# A nanobody interface with a bacterial DUF427 domain-containing protein

The starting design was a nanobody (VHH) of 113 residues, modelled with its CDR3 loop and the neighbouring framework lying against a bacterial DUF427 domain-containing protein. All structures and binding outcomes described here were predicted by computer, and none was measured.

Target sequence: MKINYDDHVLADSDRTVIVENNHYFPREDVDMEHLVKSDTQYTCPWKGAATYYSVKYGDKIMKDAAWSYEEPKEKAKHIAGHLAFDRKLI

Starting nanobody: QVQLVESGGGLVQPGRSLRLSCAASGYTLRNSINAWYRQAPGKQRELVASIAIGGRTEYADSVKGRFTISRDNGKNTVYLQMNSLKPEDTAVYYCNVRSRDYWGQGTQVTVSS

Structure prediction before any mutation:
Amino acid sequence: MKINYDDHVLADSDRTVIVENNHYFPREDVDMEHLVKSDTQYTCPWKGAATYYSVKYGDKIMKDAAWSYEEPKEKAKHIAGHLAFDRKLI
Amino acid sequence: QVQLVESGGGLVQPGRSLRLSCAASGYTLRNSINAWYRQAPGKQRELVASIAIGGRTEYADSVKGRFTISRDNGKNTVYLQMNSLKPEDTAVYYCNVRSRDYWGQGTQVTVSS
């Protein structure tokens, strides 16, 4: 599974976990240097608080196009720290 | 703070109608595919209906012809009109914003004689 932004590879993994039709990438398979932590706040009723990231390359920004559950509730512990992406990036 | 708040659930007799609402704050619903999911006790959550950014709708086979999803962009609200309700429609109904993984807390629909 590969995530591109223009000609840049944001993520590339054969170890994604599918939860609720989203691919969750291990953090080591993601270009974290082009993800900027957002102040957007959202809490999933069963996965817990989500951390949102904007994708930024130079002057281009896609606000809140990635998210992670850093300290998830029990049902989502298997995706702790993993990154999922807006499907527009796929 | 992003929130999705579902409302309009309740107890109804078979054959009756309900209209569910999902009001969003902190996010503009027309910027994503919006969906209704449902989960019956002991079952997995299933997609019921979705509405694309451009307005194209899709439905689960079990609800086609009975349920209608719509969106009011001026009220930042997505709706599920549920007609000809059956006991098998009994579930908690959840609103979802697909591109951001936003979910509401759910609203209970119970169809019982």

Residues are numbered sequentially along each chain, not by an antibody scheme. In the binder's CDR3, Arg100 formed a salt bridge with target Asp86 and hydrogen bonds to the backbone of target Lys63 and Asp64. It also lay against target Asp64 and Tyr52, with its own backbone hydrogen-bonded to the latter. Binder Asp101 paired with target Lys47, rested on target Trp67 and hydrogen-bonded to target Tyr69, close to the like charge of target Glu20. Binder Tyr102 met target Tyr42 and Tyr52, while binder Arg98 sat against another positive side chain, target Arg87.

The framework extended this footprint. Binder Arg45, Tyr94 and Trp103 gathered around target Trp46, and Arg45 formed a salt bridge with target Glu20. The backbones of binder Val2 and Trp103 hydrogen-bonded to target Gln41 and Tyr42, respectively, and binder Gln105 lay against target Pro45.

Each trial introduced mutations into the incumbent, the best nanobody so far, and was judged against it.

## CDR3 and the aromatic and charged residues facing it

In trial 1, Y102N was predicted to bind far more weakly. Tyrosine had laid its ring against target Tyr42 and Tyr52, whereas the asparagine variant could not be placed reliably on the target. A small polar amide was probably a poor substitute for that broad aromatic surface.

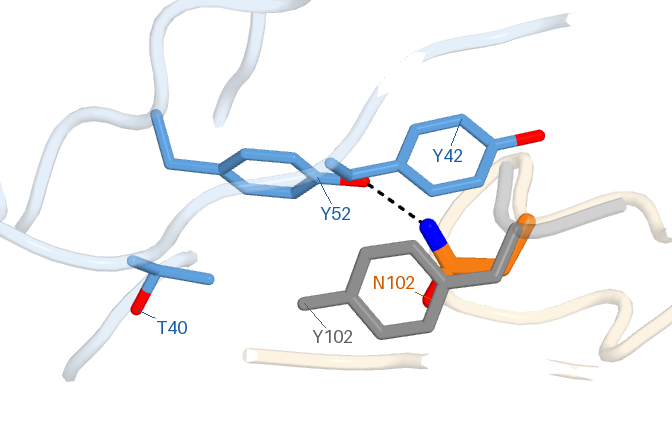
Y102N is shown near target Thr40, Tyr42 and Tyr52, with the old side chain in gray, the new one in orange and target residues in blue. Throughout, dashed lines are the polar contacts of just the one model drawn; the text goes by what most predictions agree on, which may be fewer bonds.

Trial 2 combined N31L with R100E and came out behind in the prediction, with no dependable pose. Binder Asn31, in CDR1, had only grazed target Lys88, while Arg100 had been extensively engaged. Placing a negative charge opposite target Asp86 was the likelier cause, although the two mutations were not separated.

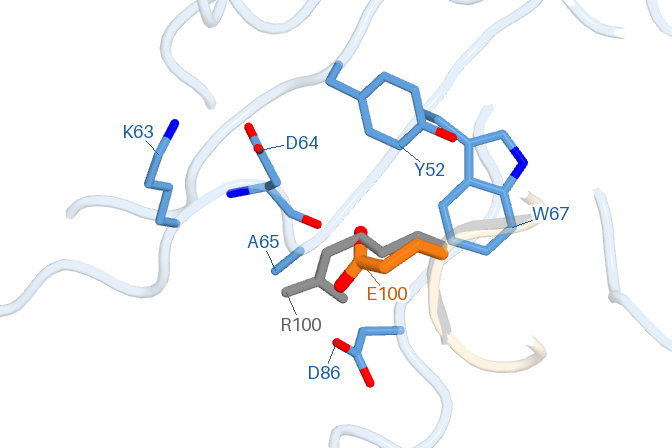
R100E is shown among target Tyr52, Lys63, Asp64 and Asp86.

For D101L with Y102L, in trial 3, the predicted effect was strongly negative, and the binding geometry became uncertain. Leucine could supply neither the charge that had paired with target Lys47 nor the ring that had met target Tyr42 and Tyr52. Either loss may have been enough.

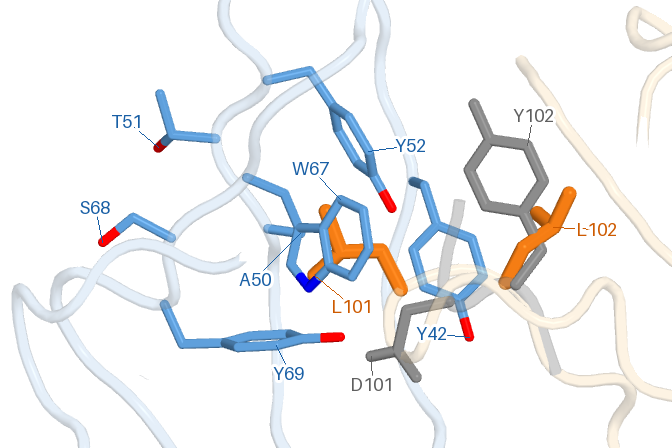
D101L and Y102L are laid onto the earlier design's pose, beside target Tyr42, Tyr52, Trp67 and Tyr69.

Y102R, in trial 4, fell far behind in the prediction and yielded no trustworthy complex. Arginine is large and can stack on aromatic rings, but its flexibility and charge apparently suited target Tyr42 and Tyr52 much less than tyrosine had.

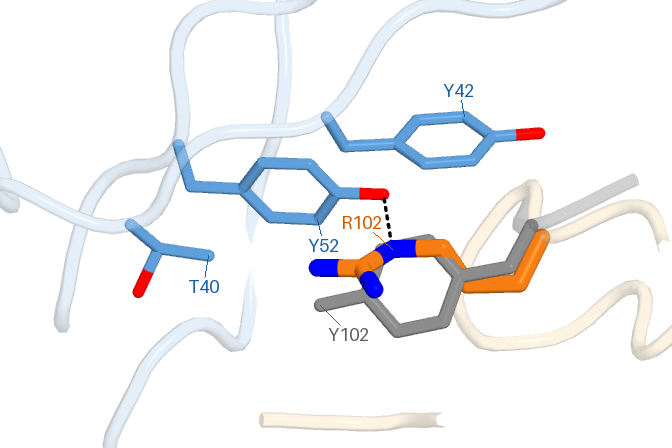
Y102R is shown beside target Thr40, Tyr42 and Tyr52.

In trial 5, R98T and D101E left predicted binding essentially unchanged, and neither was kept. Binder Thr98 only brushed target Arg87, removing the close approach of two positive charges. Binder Glu101 retained the salt bridge to target Lys47 and the contact with target Trp67, still near target Glu20, but lost the hydrogen bond to target Tyr69. Binder Arg100 also stopped packing against target Tyr52. Gains and losses may have cancelled, or each may have mattered little.

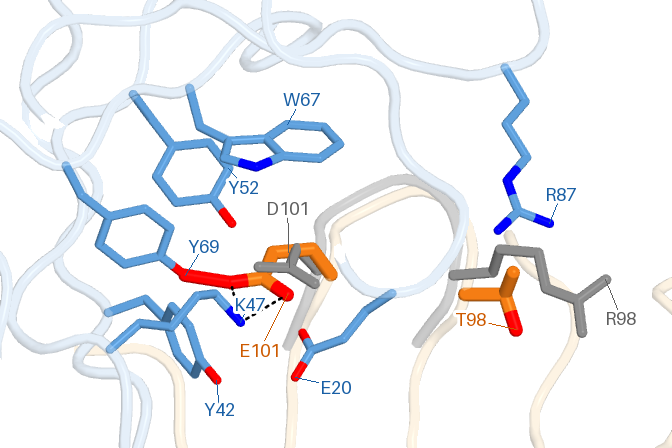
R98T and D101E are shown with target Glu20, Lys47, Trp67, Tyr69 and Arg87.

Trial 6 paired N31S with D101L, and the variant was predicted to bind much more weakly. No reliable pose emerged, even with binder Tyr102 intact. Since binder Asn31 had been peripheral, suspicion fell on the loss of the carboxylate that had engaged target Lys47 and Tyr69.

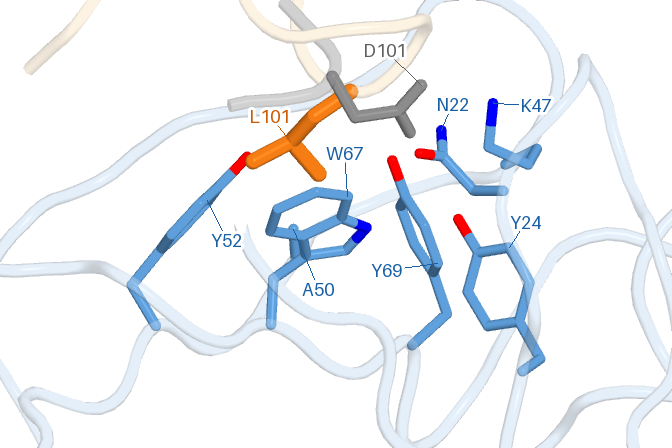
D101L is laid onto the earlier design's pose, among target Lys47, Trp67 and Tyr69.

N31D and Y102S together had a large negative predicted effect in trial 7. The complex was too uncertain for new contacts to be assigned. Serine could cover little of target Tyr42 and Tyr52, so the result plausibly had the same cause as that of Y102N.

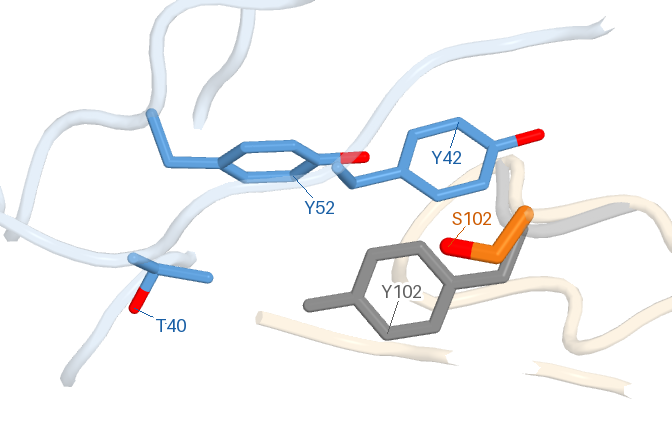
Y102S is superimposed on the earlier design's pose, near target Thr40, Tyr42 and Tyr52.

With R100H and Y102V, trial 8 came out far behind in the prediction, again without a settled pose. Histidine is shorter than arginine and mostly neutral, making it an unlikely partner for target Asp86, and valine offered the target tyrosines no ring. The share of each mutation was unknown.

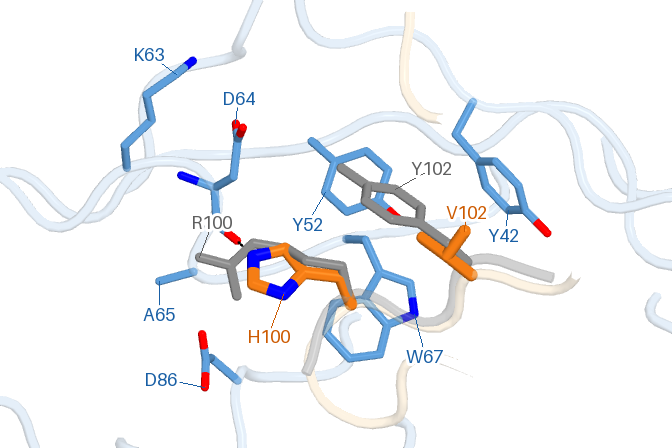
R100H and Y102V are shown with target Tyr42, Tyr52, Asp64 and Asp86.

Trial 9 introduced R98M and D101H, for which much weaker binding was predicted. The variant could not be positioned with confidence. Removal of binder Arg98 had been tolerated in trial 5, where position 101 stayed acidic, which suggested that depriving target Lys47 of its partner was the greater problem.

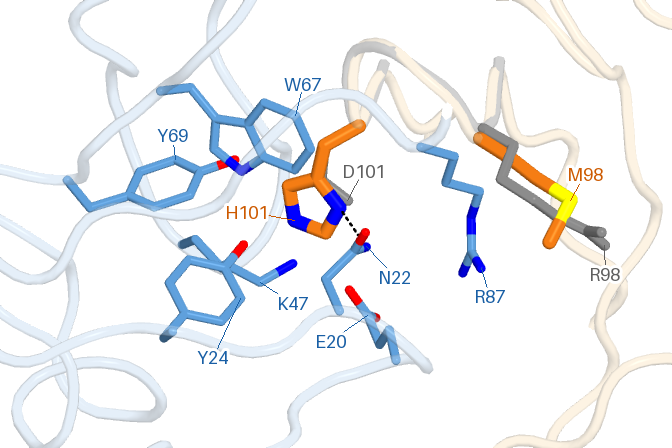
R98M and D101H are shown near target Glu20, Lys47, Trp67, Tyr69 and Arg87.

## CDR2 at the edge of the site

I53L, in trial 10, made no appreciable difference to predicted binding. Binder Ile53 had no persistent contact with the target, and leucine merely skimmed target Lys88, presumably too lightly to matter. The starting design remained the incumbent.

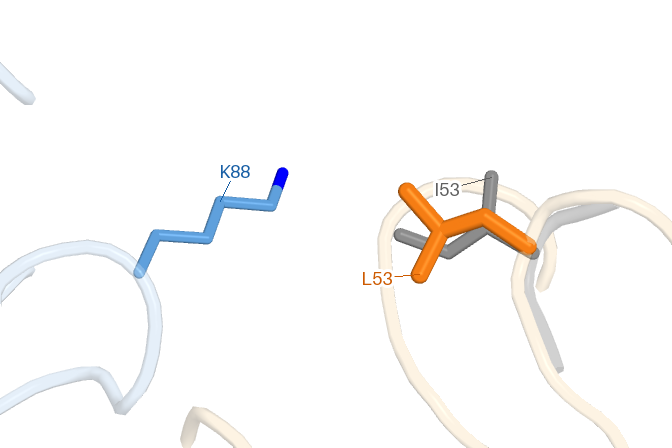
I53L is shown beside target Lys88.

## CDR3 around target Tyr42, Tyr52 and Asp86

In trial 11, Y102F was predicted to bind more tightly, and the variant became the incumbent. Phenylalanine lay against target Tyr42 and Tyr52 just as tyrosine had, so the contacts did not explain the gain. One possibility was that the tyrosine hydroxyl had been partly shielded from water without gaining a hydrogen bond in return.

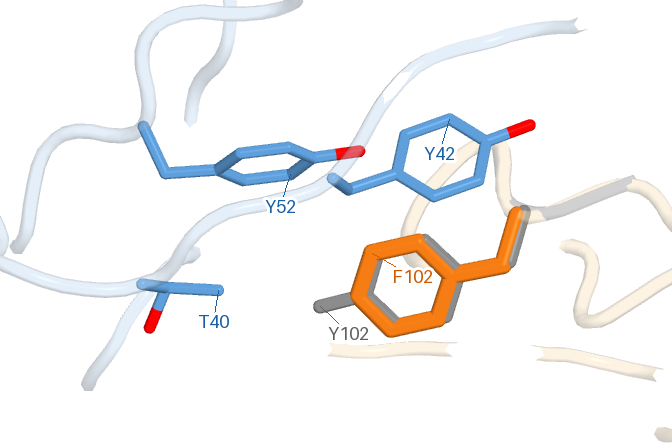
Y102F is shown with target Thr40, Tyr42 and Tyr52.

Trial 12 added S99T and F102L, with a strongly negative predicted effect. Binder Leu102 still met target Tyr42, but neither it nor binder Arg100 packed against target Tyr52 any longer. Binder Thr99 kept serine's faint contacts with target Trp67 and Asp86 and added equally faint ones with target Arg87 and Lys88. Elsewhere, the backbone of binder Asn31 gained a hydrogen bond to target Lys88, and Arg100 settled against target Asp86. These additions apparently could not offset the missing ring.

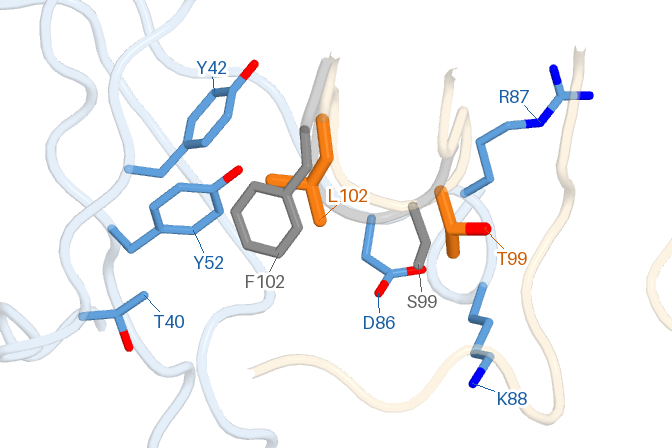
S99T and F102L are shown with target Tyr42, Tyr52, Asp86, Arg87 and Lys88.

R98S with R100K came out ahead in the prediction in trial 13, and both mutations were carried forward. Binder Ser98 lightly touched target Asn22 and Arg87, where arginine had brought a like charge. Binder Lys100 gave up packing against target Tyr52 but preserved the backbone hydrogen bond to it, the bonds to the target backbone at Lys63 and Asp64, and the salt bridge with target Asp86. Relief of repulsion with the polar network intact was a reasonable explanation, though neither mutation could be credited alone.

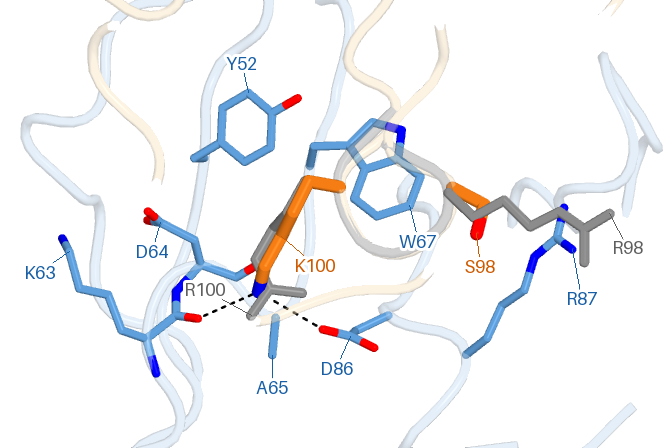
R98S and R100K are shown among target Tyr52, Lys63, Asp64, Asp86 and Arg87.

In trial 14, K100L and F102Y were predicted to weaken binding greatly. Binder Leu100 kept the backbone hydrogen bond to target Tyr52, but lost the bonds to target Lys63 and Asp64 and put a hydrocarbon against target Asp86 in place of a salt bridge. Binder Tyr102 met the same target tyrosines as phenylalanine. That reversion undid an earlier gain, and the loss of the positive charge probably deepened the deficit.

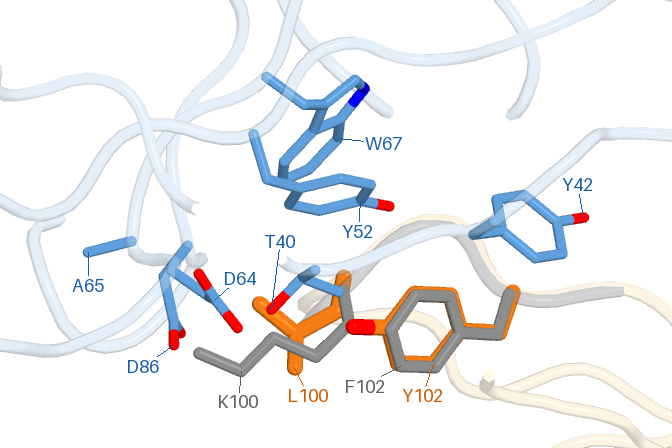
K100L and F102Y are shown with target Tyr42, Tyr52, Asp64 and Asp86.

F102M alone, in trial 15, finished far behind the incumbent in the prediction and had no well-defined pose. Methionine is hydrophobic and fairly large, so the result suggested that target Tyr42 and Tyr52 favored a flat, rigid ring over a flexible nonpolar chain.

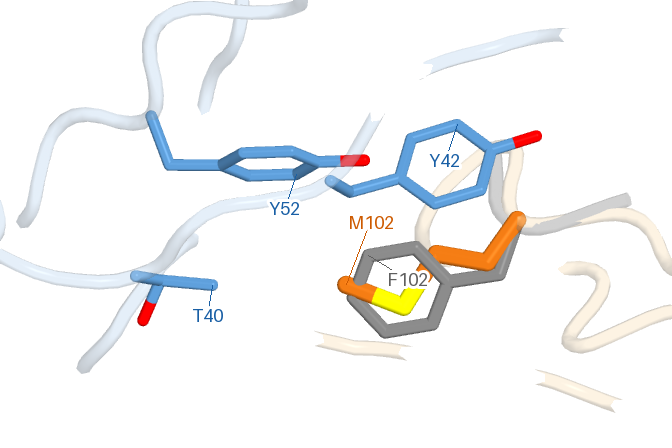
F102M is shown beside target Thr40, Tyr42 and Tyr52.

## Binder position 99 and target Arg87 and Lys88

Trial 16 combined N31D with S99L, and the variant was predicted to bind far more tightly, becoming the incumbent. Binder Ser99 had scarcely reached target Trp67 and Asp86, whereas Leu99 nestled against target Arg87 and Lys88. Although charged at their tips, arginine and lysine have long hydrocarbon stems that a leucine can cover. Binder Asp31 made no lasting contact, losing asparagine's slight touch on target Lys88. The contacts thus pointed to Leu99, but a longer-range attraction between Asp31 and this basic patch could not be excluded.

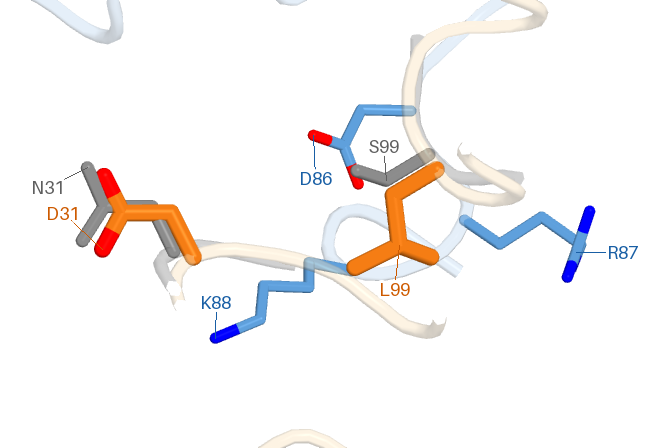
N31D and S99L are shown with target Asp86, Arg87 and Lys88.

For L99A and F102M, in trial 17, the predicted effect was large and negative. Binder Ala99 lost the packing against target Arg87 and Lys88 and only grazed target Trp67 and Asp86. Binder Met102 did reach target Tyr42 and Tyr52 here, but binder Tyr94 lost its contact with target Trp46. Because F102M had been damaging alone, the cost of alanine could not be judged separately.

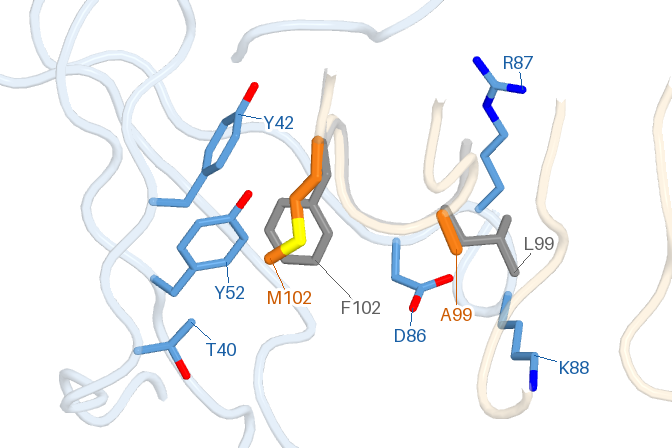
L99A and F102M are shown near target Tyr42, Tyr52, Asp86, Arg87 and Lys88.

In trial 18, I53V with L99F was predicted to bind more weakly, and the incumbent stood. Binder Val53 lost a marginal contact with target Lys88. Binder Phe99 kept leucine's contacts with target Arg87 and Lys88 and extended onto target Asp86. The bulkier ring may have crowded that carboxylate, the partner of binder Lys100, although the contacts did not establish this and I53V may have contributed.

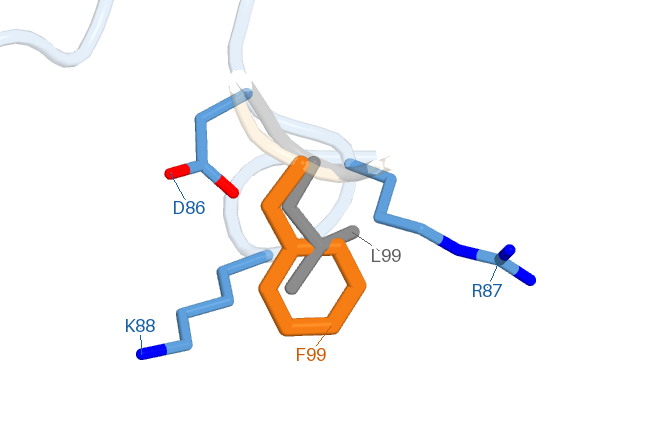
L99F is shown beside target Asp86, Arg87 and Lys88.

## The interface as a whole

The best design was that of trial 16, which carried N31D, R98S, S99L, R100K and Y102F and was predicted to bind far more tightly than the starting nanobody. Its interface was modelled with confidence and retained the original framework contacts. In this complex, binder Ser98 formed a hydrogen bond with target Arg87.

Final nanobody: QVQLVESGGGLVQPGRSLRLSCAASGYTLRDSINAWYRQAPGKQRELVASIAIGGRTEYADSVKGRFTISRDNGKNTVYLQMNSLKPEDTAVYYCNVSLKDFWGQGTQVTVSS

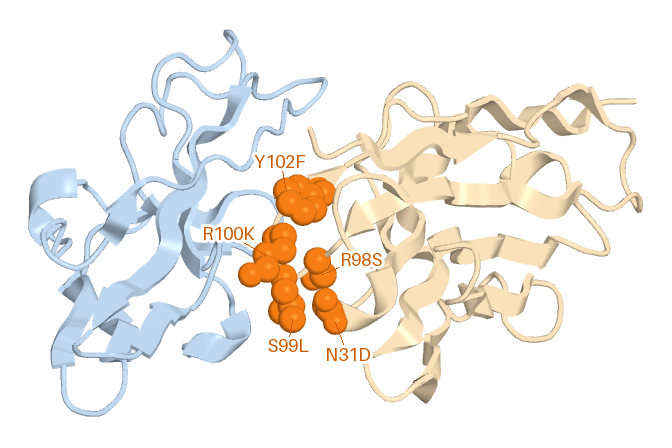
The whole final complex is shown with the target in pale blue, the binder in pale orange and the side chains that differ from the start as orange spheres.

The predictions favored an interface carried by binder positions 99 to 102, supported by framework contacts around target Tyr42 and Trp46 that were never varied. The firmest preference, established by single mutations, was for an aromatic ring at 102 against target Tyr42 and Tyr52, with phenylalanine ahead of tyrosine.

The other preferences were inferred from paired mutations. The predictions favored aspartate or glutamate at 101 to pair with target Lys47, and lysine or arginine at 100 to reach target Asp86 and the backbone of target Lys63 and Asp64. Facing target Arg87 and Lys88, they favored leucine at 99, introduced together with aspartate at 31, and a small, neutral polar residue at 98. Designs were predicted to fare worse when they lacked the ring at 102, the negative charge at 101 or the positive charge at 100, and a side chain bulkier than leucine at 99 showed no sign of helping.